# Mutating a nanobody against a TusA family sulfurtransferase

The target is a sulfurtransferase TusA family protein from Pseudomonadota.

Target sequence: MPEEKIVDARDTFCPGPLMELISFMKRAEIGDQLELLSTDEGSANDVPEWISKVGHELVSNEKIDDVWHIKVRKAK

Starting nanobody, numbered sequentially rather than by an antibody scheme: QVQLVESGGGLVQVGGSLRLSCVVSGSVSDLDFVGWYRQAPGKRREMVADIFSGGRIYYAGSVKGRFTISRDNAKKTSYLQMNNVKPEDTGVYYCRLIDEDIYWGQGTQVTVSS

The predicted pose of the binder on its target:
Amino acid sequence: MPEEKIVDARDTFCPGPLMELISFMKRAEIGDQLELLSTDEGSANDVPEWISKVGHELVSNEKIDDVWHIKVRKAK
Amino acid sequence: QVQLVESGGGLVQVGGSLRLSCVVSGSVSDLDFVGWYRQAPGKRREMVADIFSGGRIYYAGSVKGRFTISRDNAKKTSYLQMNNVKPEDTGVYYCRLIDEDIYWGQGTQVTVSS
Repeated sequence: MPEEKIVDARDTFCPGPLMELISFMKRAEIGDQLELLSTDEGSANDVPEWISKVGHELVSNEKIDDVWHIKVRKAK
Repeated sequence: QVQLVESGGGLVQVGGSLRLSCVVSGSVSDLDFVGWYRQAPGKRREMVADIFSGGRIYYAGSVKGRFTISRDNAKKTSYLQMNNVKPEDTGVYYCRLIDEDIYWGQGTQVTVSS
């Protein structure tokens, strides 16, 4: 069963949100979904770039009430 | 299998300059997320300079205007040019790369003498 988890990195700055996501990704199983919450504007570009580079899946990337909600799925 | 090796540290006089190098070996695609951190005795490791997507560069306020981060993708090497150094710049300088995982070097000591 794929799991879904929230990685709350609000009130941190680059590279904190991306690094926190990577740490959770390492512990996740293939198929798991992670949702990063970030108030750092750079995350909206850094996370998709890293996801594409490694070969994970970008599920969605939305800004809601000044918080970036970036959903990714571990693919490897 | 990814290794980061810092070099170029040493003793430097206040107001002087020093260039640190971080050579990356192993299976890496690029240095798009490379940075430099430092740790002074009794203090936490802090960001000095960092490169992110699109070539965005961040500097800590304490080093802005004095330090310059750069990279050479062909040589898989990042540089930190340290100019007009101050006693507060003393510490161990670490290279950090984000690729599949987060990789850290072993560090190189920089000591600023008056």

All structures and binding changes here come from a computational model's assessment of each variant, not from measurements.

## I98W

With I98W, the nanobody is predicted to bind much worse than the starting design. In CDR3, I98 rests against L18 and M19 on a target helix, whereas the tryptophan mutant cannot be placed reliably on the target. The large ring is probably too bulky for this hydrophobic patch. The starting design remains the current lead.

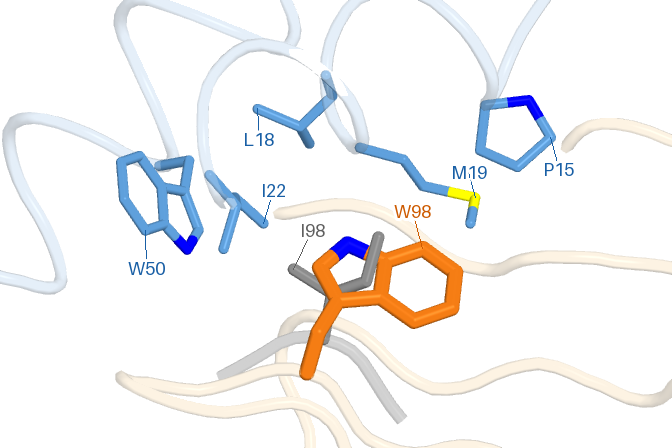
I98W, with the old side chain in gray, the new one in orange, and target residues including L18, M19 and I22 in blue. Throughout, dashed lines are the polar contacts of just the one model drawn; the discussion ignores those that don't recur across predictions.

## F52L+S53G+D99G

The modelled interaction gets stronger with F52L+S53G+D99G. In CDR2, L52 keeps the phenylalanine's contacts with target C14 and P15 but no longer touches target D46. G53 gives up the serine's side-chain contacts while retaining a backbone hydrogen bond to that aspartate. In CDR3, G99 keeps its backbone bond to target W50 and loses the salt bridge to target K53.

Elsewhere, binder D32 now pairs with that lysine, and binder G54 gains a backbone hydrogen bond to target E49. The loops may have settled into a better fit, though no single mutation can be credited. This mutant becomes the current lead.

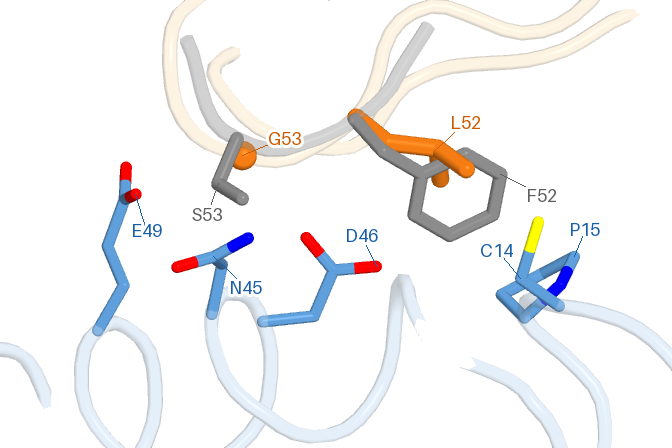
F52L and S53G near target C14, P15, D46 and E49.

## R56S+Y58M+I98W

R56S+Y58M+I98W makes the modelled interface deteriorate sharply. In the current lead, CDR2 residue R56 forms a salt bridge with target D46, Y58 touches target C14, and I98 touches target L18. The mutant has no dependable predicted arrangement to compare with these. Tryptophan is a plausible cause, given its earlier effect alone, but the other mutations may contribute.

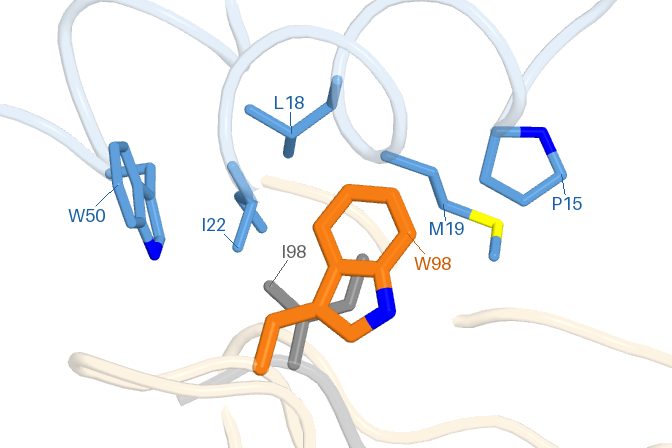
I98W beside target P15, L18, M19, I22 and W50.

## G53K+G99Q+I102F

Predicted binding is far worse for G53K+G99Q+I102F. In CDR3, Q99 preserves the backbone bond to target W50, and F102 meets target M19 and I22 as the isoleucine does. The clearer change is at K53 of the binder, which lies against target E49 and loses the backbone bond to target D46. The links from binder G54 to target E49 and binder D32 to target K53 also vanish, suggesting that the long lysine displaces the loops.

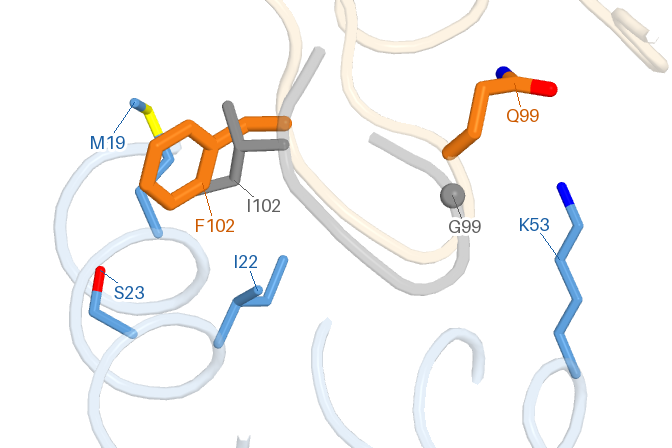
I102F and G99Q with target M19, I22, S23 and K53.

## L52Y

L52Y alone leaves the modelled interaction much weaker. Tyrosine still covers target C14 and P15 and also reaches target D46, but that aspartate loses its backbone bond with binder G53 and its contact with binder F33. New contacts, including a salt bridge from binder R56 to target E49, do not compensate. The larger ring seems to disturb the way the nanobody holds the aspartate.

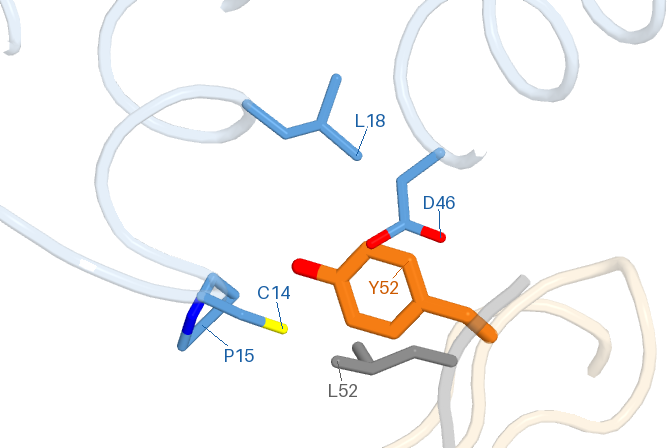
L52Y next to target C14, P15, L18 and D46.

## G53R+E100W+D101E

The G53R+E100W+D101E mutant is predicted to bind much worse. In CDR3, W100 extends the glutamate's contact with target V54 to target H56 and K76, and E101 retains the salt bridge to target K26 with less packing. Binder R53, however, only grazes the target, and the backbone bonds from binder positions 53 and 54 to target D46 and E49 disappear. As with lysine, a long side chain here may unseat CDR2.

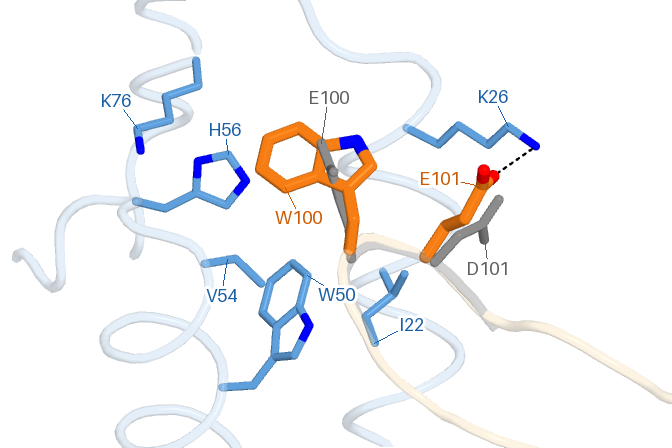
E100W and D101E with target K26, V54, H56 and K76.

## Y58E

With Y58E, the modelled interface improves. The CDR2 tyrosine leans on target C14, while the glutamate has no consistent partner in this model, so the contacts do not explain the gain. Y58E joins F52L+S53G+D99G in the current lead.

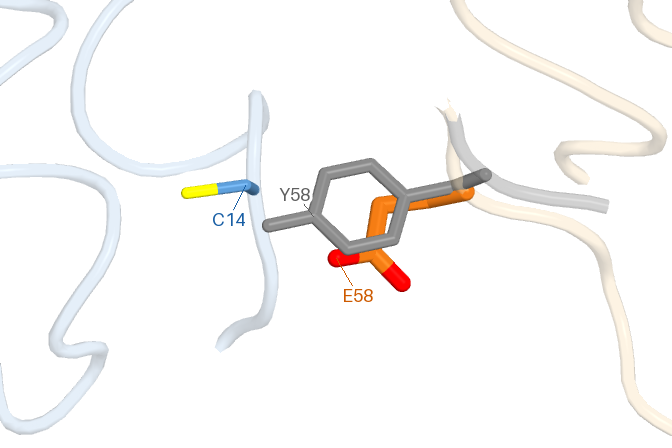
Y58E and target C14.

## D30S

Predicted binding is essentially unchanged by D30S. In CDR1, D30 forms a salt bridge with target K53, which serine only brushes. The bridge appears dispensable here, perhaps because binder D32 pairs with the same lysine. The current lead keeps D30.

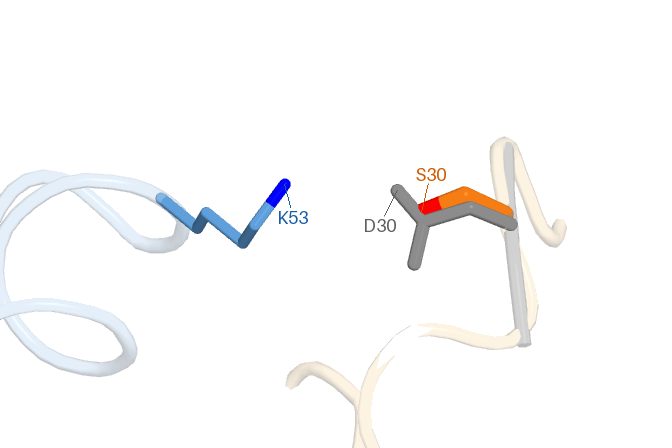
D30S beside target K53.

## D30F+F33P+G53N

The modelled interaction gets far weaker with D30F+F33P+G53N. F30 trades a salt bridge for packing against target W50 and K53. N53 hydrogen-bonds to target D46, but the backbone bonds of binder positions 53 and 54 are lost. Proline also removes the contacts of CDR1 residue F33 with target L18, D46 and E49. Losing that ring is probably costly, although its effect is not isolated.

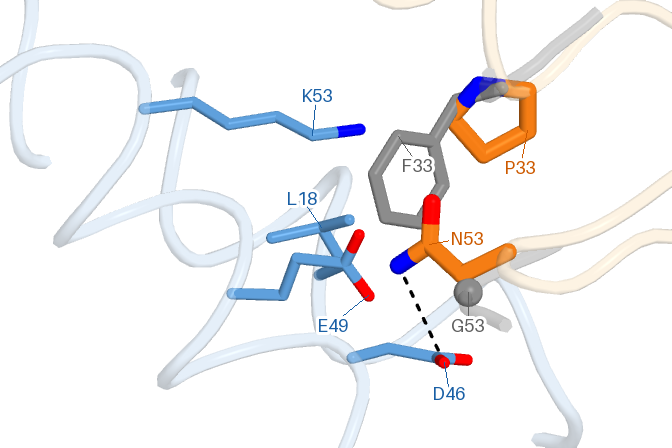
G53N and F33P near target L18, D46, E49 and K53.

## D32T+G53S+I98L

D32T+G53S+I98L is predicted to bind better. T32 gives up the salt bridge to target K53 but removes a negative charge close to target E49. The restored S53 keeps the backbone bond to target D46, adds hydrogen bonds to that residue's side chain and backbone, and fits against target N45 and E49. L98 retains target L18 and M19 and reaches I22 instead of P15. Binder E100 also gains a salt bridge to target K76.

Less repulsion, added hydrogen bonding and a better hydrophobic fit could each contribute. All three mutations enter the current lead.

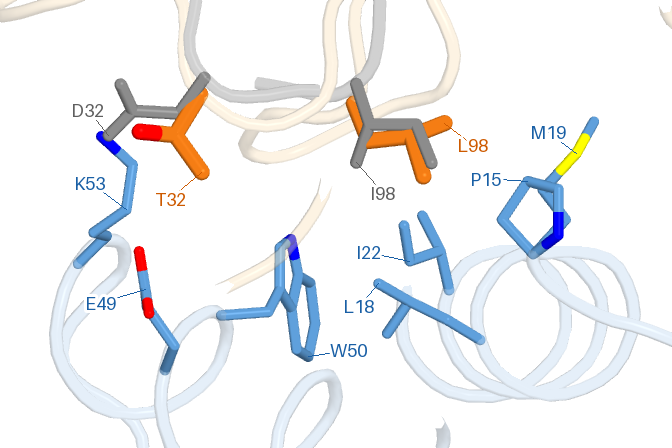
I98L and D32T with target L18, M19, I22, E49 and K53.

## L52N+S53H+I102N

Under L52N+S53H+I102N, the modelled interface deteriorates greatly. N52 loses the leucine's hold on target C14 and P15, H53 loses the serine's hydrogen bonds to target D46, and N102 scarcely reaches target M19 and I22. Polar asparagines are likely poor substitutes on these nonpolar surfaces, and histidine may be too large for the serine's place.

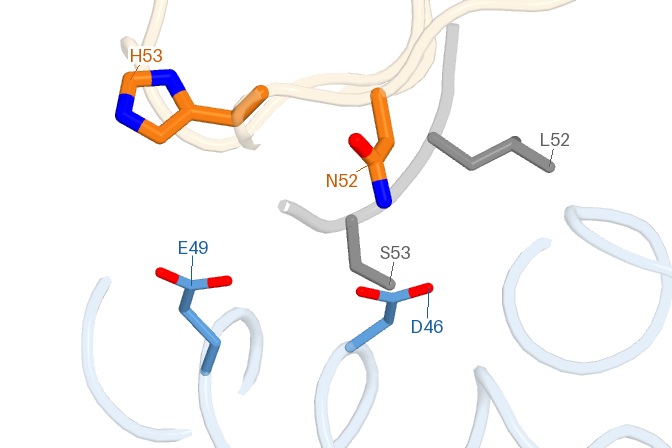
S53H and L52N near target D46 and E49, with the old binder superimposed on the new pose.

## S53Y+G54N+R56D

Much weaker binding is predicted for S53Y+G54N+R56D. Y53 preserves the packing and the backbone bond to target D46, but not the bonds of the serine hydroxyl. N54 loses the backbone bond to target E49, and D56 loses the salt bridge to target D46. Reversing the arginine's charge near these acidic residues probably adds repulsion.

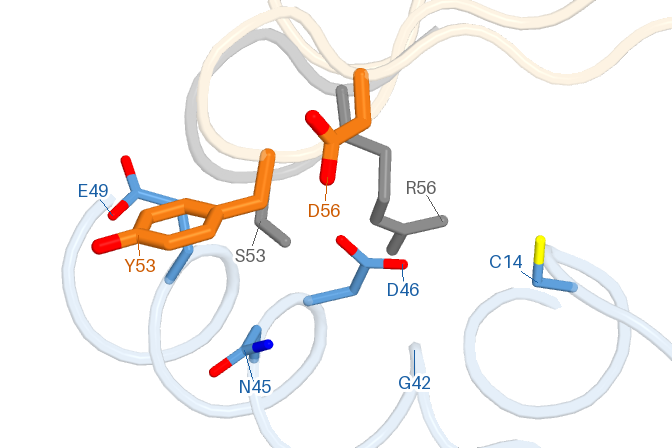
S53Y and R56D with target N45, D46 and E49.

## D30E+L52G+D101N

The modelled interaction weakens with D30E+L52G+D101N. E30 does not maintain the salt bridge to target K53, and G52 has no side chain to cover target C14 and P15. Neutral N101 still touches target K26 but cannot form the aspartate's salt bridge. Any of these losses could matter.

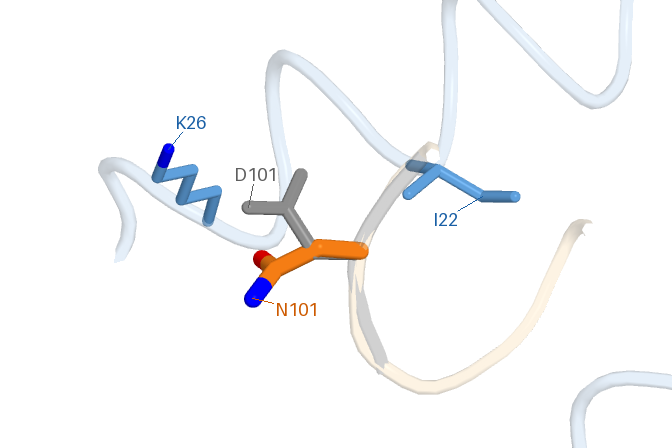
D101N beside target I22 and K26.

## S53G+L98A+G99A

A nanobody carrying S53G+L98A+G99A is predicted to bind worse. G53 keeps only the backbone bond to target D46, and A98 loses the leucine's close fit against target L18, M19 and I22. A99 preserves the backbone bond to target W50, but binder E100 loses its salt bridge to target K76. Since glycine at position 53 served in earlier leads, the reduced hydrophobic contact is a reasonable suspect.

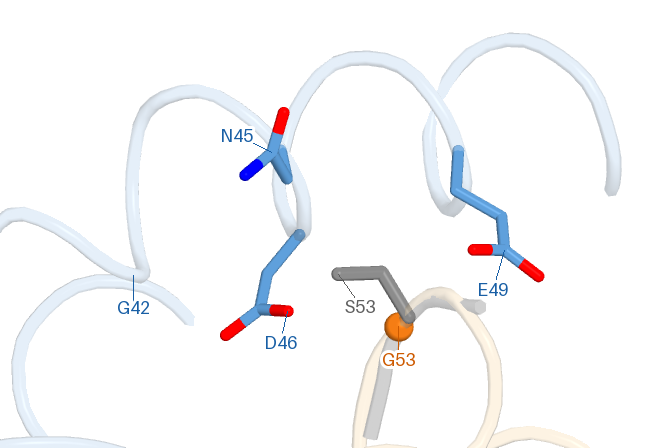
S53G near target G42, N45, D46 and E49.

## T32S+S53G+G99D

T32S+S53G+G99D leaves the modelled interaction about as strong as before. G53 again sheds the serine's side-chain bonds to target D46. Meanwhile, target K53 gains backbone hydrogen bonds from binder S32 and L98 and a salt bridge from binder D99. These gains may offset the loss, and the current lead stays as it is.

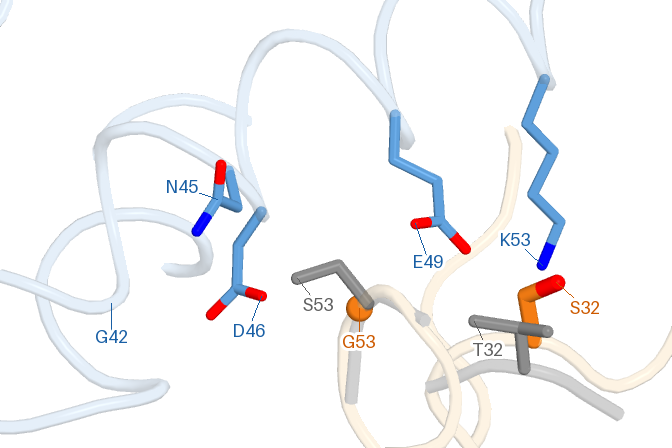
S53G and T32S with target N45, D46, E49 and K53.

## F33G+D50A+L52Y

The modelled interface deteriorates severely with F33G+D50A+L52Y. In the current lead, F33 lies against target L18, D46, E49 and W50, CDR2 residue D50 touches target P15, and L52 covers target C14 and P15. The mutant sits differently on the target: G33 only skims target E20, A50 has no lasting partner, and Y52 rests on target T12, F13, G16 and M19, with a hydrogen bond to the backbone of F13.

Removing the F33 ring may take away a central anchor, but tyrosine at position 52 also weakens predicted binding on its own, so the effects cannot be separated.

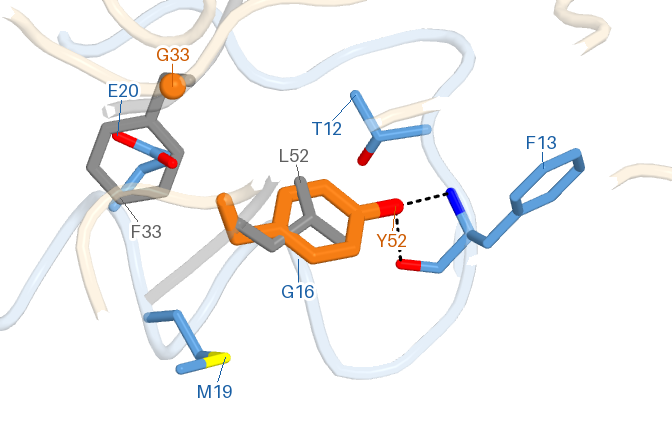
L52Y and F33G near target T12, F13, G16, M19 and E20, with the old binder superimposed on the new pose.

## The final design and what the target wants

The best design is D32T+F52L+Y58E+I98L+D99G, with position 53 back at its original serine. It is predicted to bind far better than the starting nanobody, and its interface is modelled with confidence.

Final sequence: QVQLVESGGGLVQVGGSLRLSCVVSGSVSDLTFVGWYRQAPGKRREMVADILSGGRIEYAGSVKGRFTISRDNAKKTSYLQMNNVKPEDTGVYYCRLLGEDIYWGQGTQVTVSS

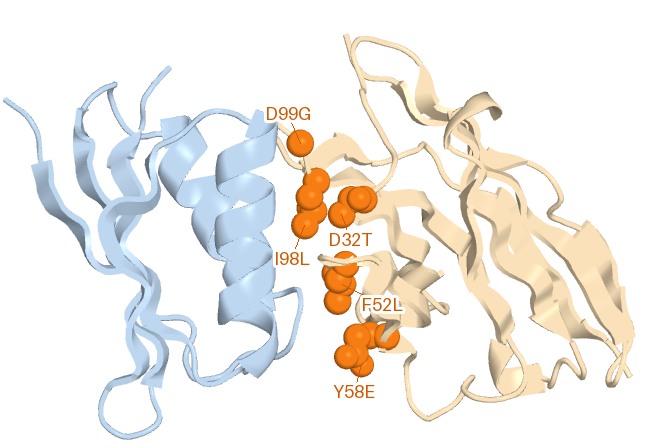
The final complex, with the target in pale blue, the binder in pale orange, and side chains that differ from the start as orange spheres.

The predictions favor medium-sized hydrophobic side chains on the target's nonpolar surface: binder L52 on target C14 and P15, and binder L98 and I102 across target L18, M19 and I22. The ring of binder F33 spans from this patch to target D46, E49 and W50.

Facing the acidic target D46 and E49, they favor a small residue at binder position 53, serine or glycine, alongside G54 and a positive R56. Binder position 99 bonds to target W50 through its backbone with every side chain tried. Acidic binder residues 30, 100 and 101 pair with target K53, K76 and K26 respectively, though D30 appears replaceable. Glutamate is favored over tyrosine at binder position 58, for unclear reasons.

The clearest things to avoid in the binder are tryptophan at 98 and tyrosine at 52, each of which greatly weakens predicted binding on its own. Combined mutants also argue, less directly, against anything larger than serine at 53, a negative charge at 56, and loss of the hydrophobic side chains at 33, 52, 98 and 102.